# A nanobody against a cyanobacterial S4 domain

The target is an RNA-binding S4 domain-containing protein from Synechococcales, possibly one domain of a longer chain.

Target sequence: MAVRFELRPVAELALPAPRPQRDLHTVEASQRLDAVASAGFGLSRNRMATLIREGAVRINWKVVTSPSRELAVGERVQLEGRGELRVEGVSETKRGCWRIHLIRS

Starting nanobody (VHH): QVQLQESGGGLVQPGGSLRLSCAASGRTSDIRRSSWFRQAPGKEREFVATAWYLSNVTFYADSVQGRFTVSRDNAKNTVYLQMNSLKPEDTAVYYCAIRSRVGYGGFQDYWGQGTQVTVSS

The site combines a helical face (R47, T50, L51, R53, E54), loop residues (G55, A56, R58, V63, T65, E80, G81) and the strand residues L79 and R82. Both chains are numbered sequentially, without an antibody numbering scheme. All structures here are predicted, and each outcome comes from scoring them, not from measurement. Every design modifies the current lead, initially the starting nanobody, and is compared with it.

## CDR2 and the target helix

The first change, W52K, replaces a CDR2 tryptophan that rests against target L51, E54, G55, A56 and E80. The modelled interface deteriorates sharply, and no reliable pose emerges. Despite the nearby glutamates, a slender, charged lysine probably cannot replace a broad ring lying over small and nonpolar residues.

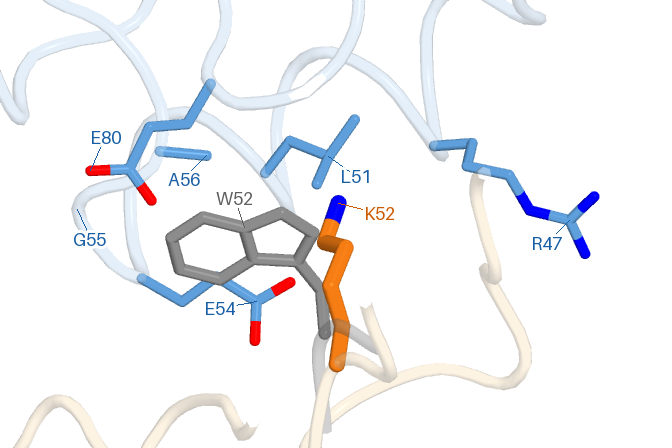
W52K overlaid on the earlier pose near target L51, E54, G55, A56 and E80, with the old side chain gray, the new one orange and target residues blue. Here and below, any dashes link polar atoms that lie close in one sampled model; the text goes by what most predictions agree on, which may be fewer bonds.

L54M alters a binder leucine that touches target E54 and forms a backbone hydrogen bond with it. Predicted affinity is essentially unchanged, so the lead stays. Methionine keeps both interactions, although neighbouring binder Y53 loses its backbone bond to E54. Either nonpolar side chain appears to serve.

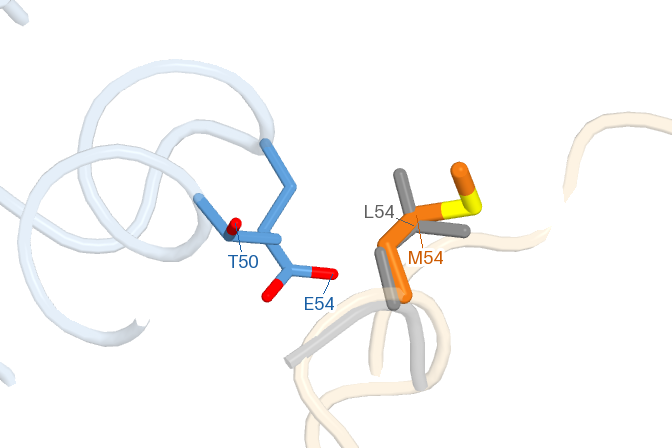
L54M beside target T50 and E54.

## CDR3 away from the contact surface

G106V adds a branched side chain at a binder position with no stable target contact. The design scores level with the current lead and is not kept. Valine makes no lasting contact either.

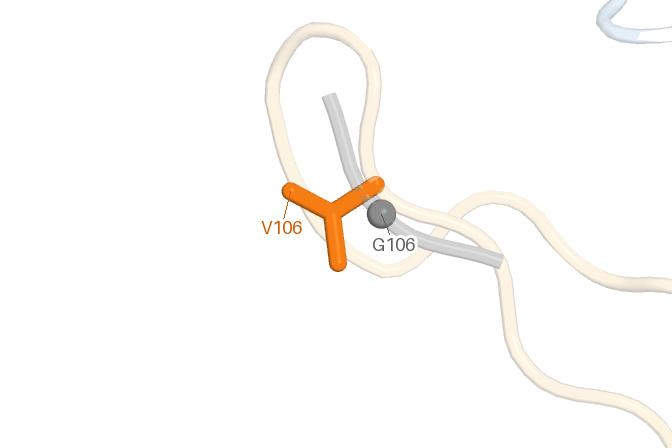
G106V, with no target residue close enough to draw.

## Around target residues 79 to 82

In CDR2, F59Q replaces a ring that lies against target L79, G81 and R82. Predicted affinity is lower. The pose shifts: glutamine hydrogen-bonds to the target's E80 backbone and still touches G81 and R82, but leaves L79. Binder R32 gains contact with target E54, while framework F47 loses G81. The new bond apparently does not repay the lost nonpolar packing.

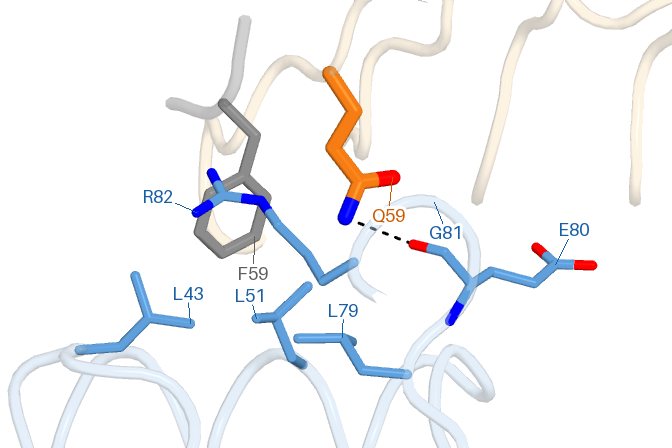
F59Q near target L51, L79, E80, G81 and R82.

F59E puts a negative charge in place of the same ring. This design scores far below the current lead and cannot be placed with confidence. Target R82 might offer a partner, but a carboxylate would probably be poorly accommodated beside L79 and the acidic E80.

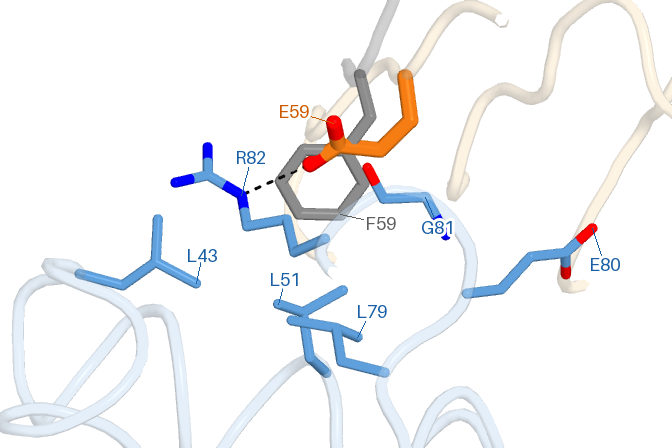
F59E near target L51, L79, E80, G81 and R82.

The CDR1 change R33Q removes an arginine that forms a salt bridge with target E80. It is expected to reduce affinity. Glutamine touches target L7 instead, and binder F107 loses target V63 and T65. Either the missing bridge or the disturbed CDR3 packing could be responsible.

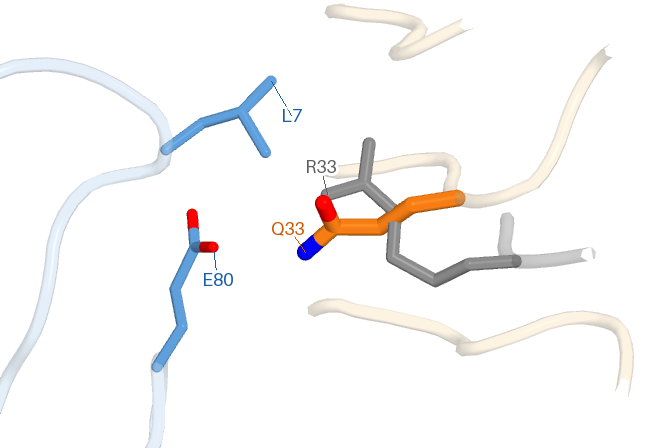
R33Q with target L7 and E80.

## Charge on CDR3

R101E reverses the charge of a binder residue that has no persistent target contact. The modelled interface improves, and this design becomes the current lead. The glutamate has no direct partner either, though binder R32 now leans on target E54. Less positive charge may suit a site rich in arginines, but the contacts do not establish that explanation.

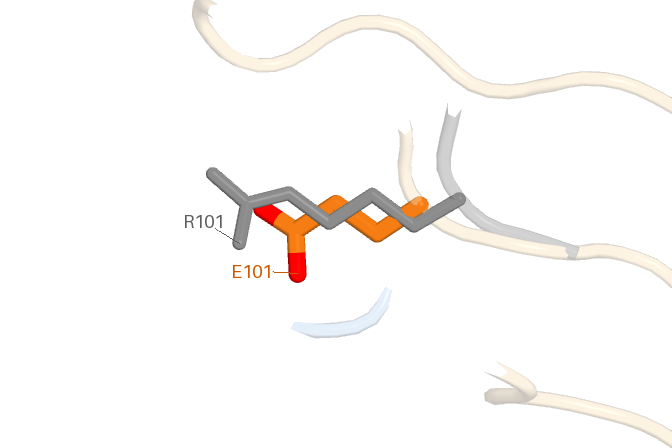
R101E, with no target residue within drawing distance.

## The helical face and its CDR1 neighbours

Three binder changes come together in R33L, S55R and V57F. R33 touches and pairs with target E80, S55 sits against target T50 and L51 while hydrogen-bonding to E54, and V57 contacts target R47 and L51. Predicted affinity is much lower, with no dependable pose. Two larger side chains could crowd the helix, and the salt bridge is no longer possible, but no single change can be blamed.

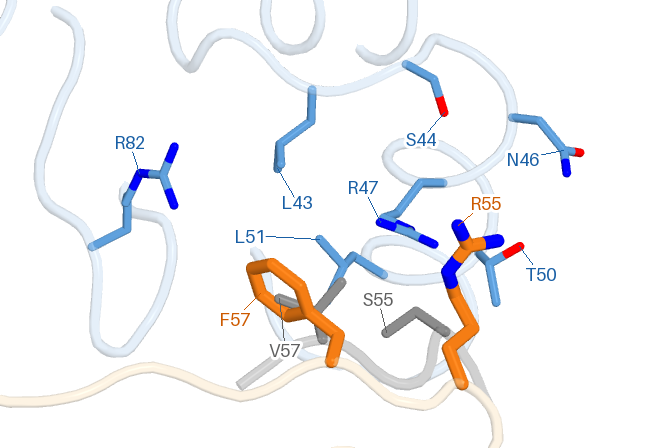
S55R and V57F overlaid on the earlier pose near target R47, T50, L51 and R82.

S55H changes only that binder serine, with its close fit against target T50, L51 and E54. The design is greatly inferior by the score, and its placement is uncertain. The position probably has room for a small hydroxyl but not a ring, a limit that could also apply to the arginine of the previous design.

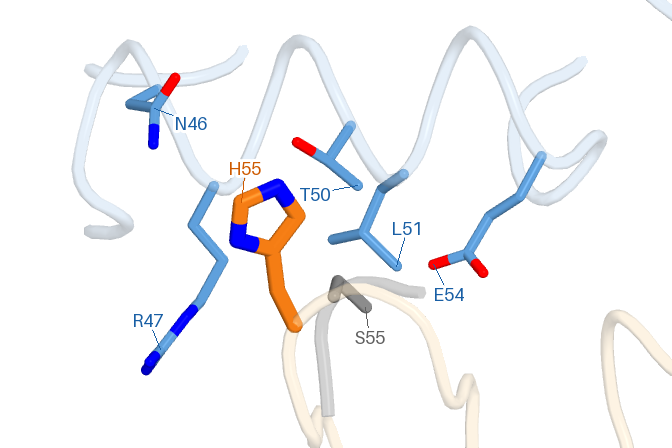
S55H overlaid on the earlier pose beside target R47, T50, L51 and E54.

R32H shortens the CDR1 residue that leans on target E54. The modelled interface deteriorates. Histidine only grazes E54, binder Y53 loses its backbone bond to that residue, and binder F107 parts from target V63 and T65. Arginine's reach and charge may help steady the surrounding loops.

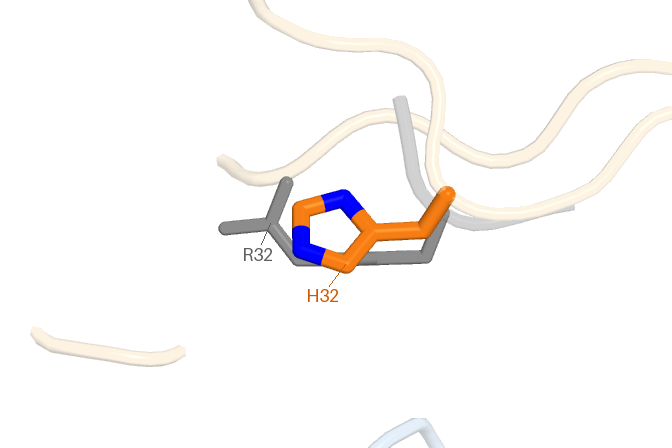
R32H with the old binder overlaid on the new pose and no target residue near enough to draw.

## The aromatic flanks

F107Y adds a hydroxyl to the CDR3 ring that covers target E54, G55, V63 and T65. The design scores below the current lead. Tyrosine still touches E54 and G55 and hydrogen-bonds to their backbone, but gives up V63 and T65, while binder R32 loses E54. Satisfying the hydroxyl seems to draw the ring away from more useful packing.

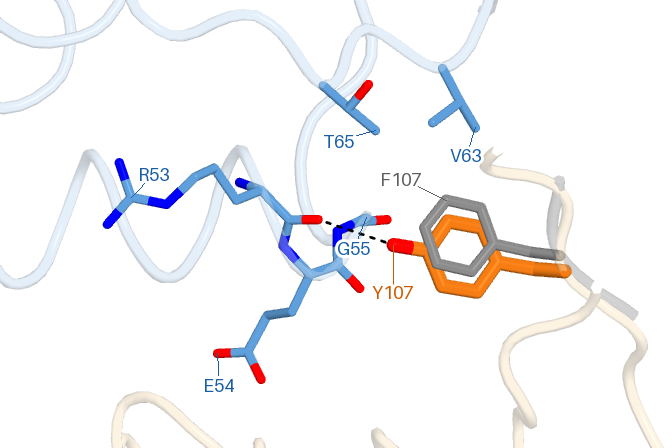
F107Y among target R53, E54, G55, V63 and T65.

F59L offers a smaller nonpolar substitute for the binder ring on target L79, G81 and R82. Predicted affinity is lower. Leucine reaches all three, yet binder W52 loses contact with target E80, binder R99 loses a salt bridge to it, and binder Y53 loses its backbone bond to target E54. With glutamine and glutamate also scoring lower, the ring's size and shape appear to matter as well as its hydrophobicity.

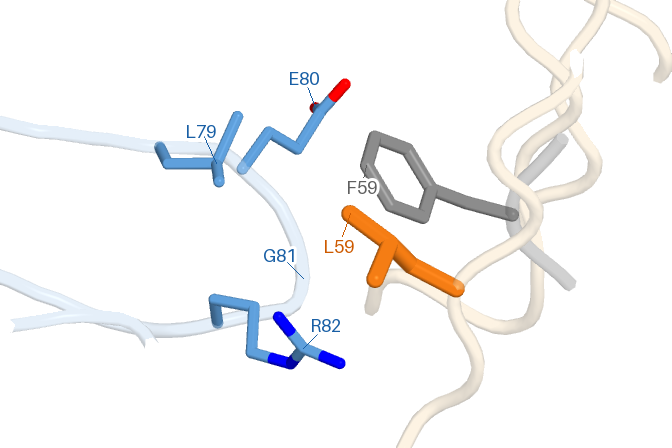
F59L against target L79, E80, G81 and R82.

## The loop periphery and target E80

G106V returns, now alongside binder E101, at a glycine that still has no stable target contact. This time the design is superior by the score and becomes the current lead. Valine again makes no lasting contact. It may restrict CDR3 motion, but the contacts do not explain why the two backgrounds respond differently.

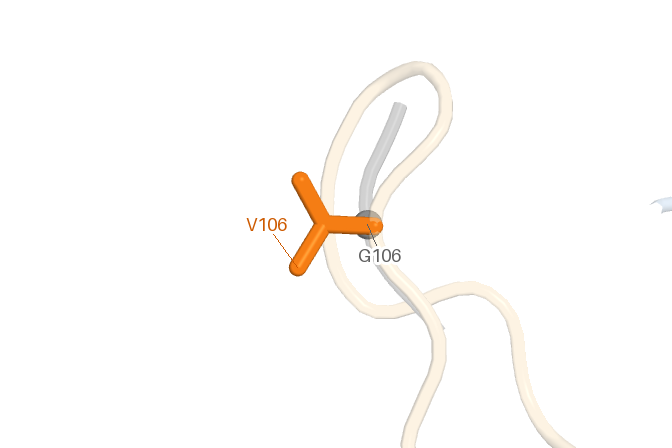
G106V with the old binder overlaid on the new pose and no target residue in drawing range.

T50H enlarges a binder threonine in CDR2 that only brushes target E80. Predicted affinity stays about the same, and the change is not retained. Histidine settles against E80 while binder R33 loses its packing there, so one contact may simply replace another.

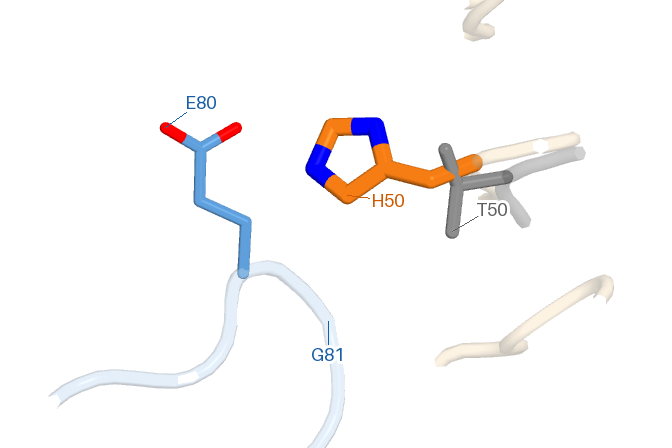
Binder T50H beside target E80 and G81.

The next design combines R33G, V57S and Y104P. In the current lead, R33 touches and forms a salt bridge with target E80, V57 rests on target R47 and L51, and Y104 just grazes target R53. The combination is expected to enhance affinity, and all three changes are carried forward.

Binder S57 hydrogen-bonds to target R47, while G33 and P104 make no stable contact. Binder F47 gains target E80 and F59 gains target L51, as binder W52 and R99 lose their interactions with E80. The new bond and rearranged aromatic packing may outweigh the lost salt bridges, though the three contributions cannot be separated.

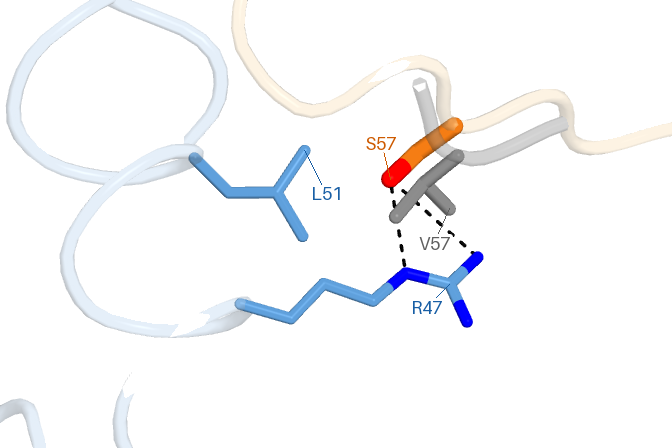
V57S beside target R47 and L51.

## The centre of the site

W52V puts a small nonpolar residue in place of the binder tryptophan, which now covers target L51, E54, G55 and A56. The design scores far below the current lead and yields no trustworthy pose. Together with the lysine result, this suggests that the position needs the broad indole surface.

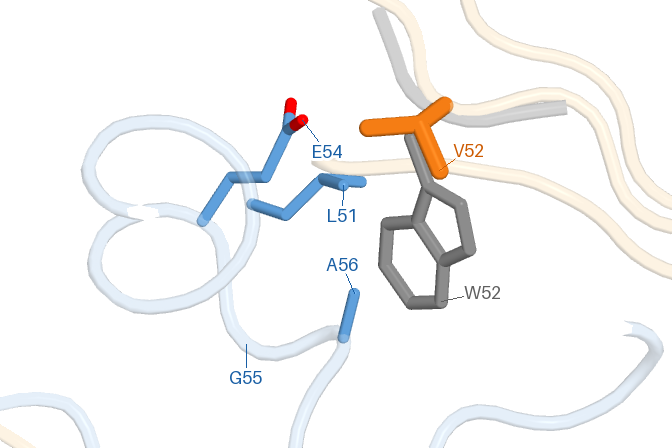
W52V overlaid on the earlier pose near target L51, E54, G55 and A56.

## What the target wants from a binder

The best design overall carries R33G, V57S, R101E, Y104P and G106V. Its predicted affinity is much higher than that of the starting nanobody, and its interface is modelled with confidence.

Final sequence: QVQLQESGGGLVQPGGSLRLSCAASGRTSDIRGSSWFRQAPGKEREFVATAWYLSNSTFYADSVQGRFTVSRDNAKNTVYLQMNSLKPEDTAVYYCAIRSEVGPGVFQDYWGQGTQVTVSS

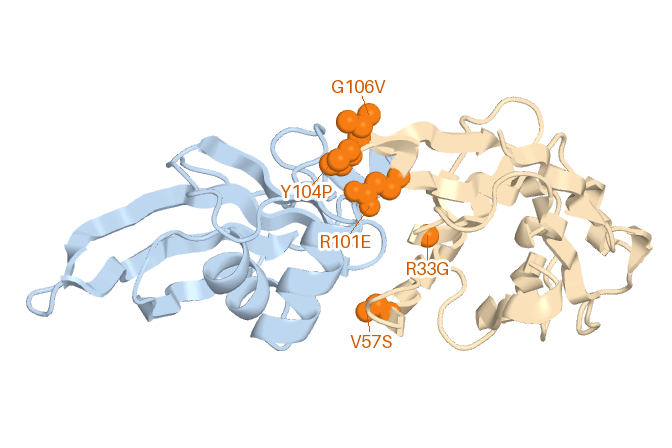
The final complex, with the target pale blue, the binder pale orange and side chains that differ from the start as orange spheres.

The predictions favor three aromatic anchors on the binder: W52 over target L51, E54, G55 and A56; F59 against L51, L79, G81 and R82; and F107 across E54, G55, V63 and T65. Framework F47 adds packing on target E80 and G81.

Around these, they favor a small serine at binder position 55, backbone hydrogen bonds between binder residues 53 to 55 and target E54, and the long R32 side chain beside that glutamate. Binder S57 suits target R47, and the salt bridges to E80 are dispensable, though both findings come from one combined design. In CDR3, E101 is favored without direct contact, as is V106 once E101 is present.

The predictions argue against shrinking or charging the rings at binder positions 52 and 59, adding bulk at 55, and trading the packing at 59 or 107 for new hydrogen bonds.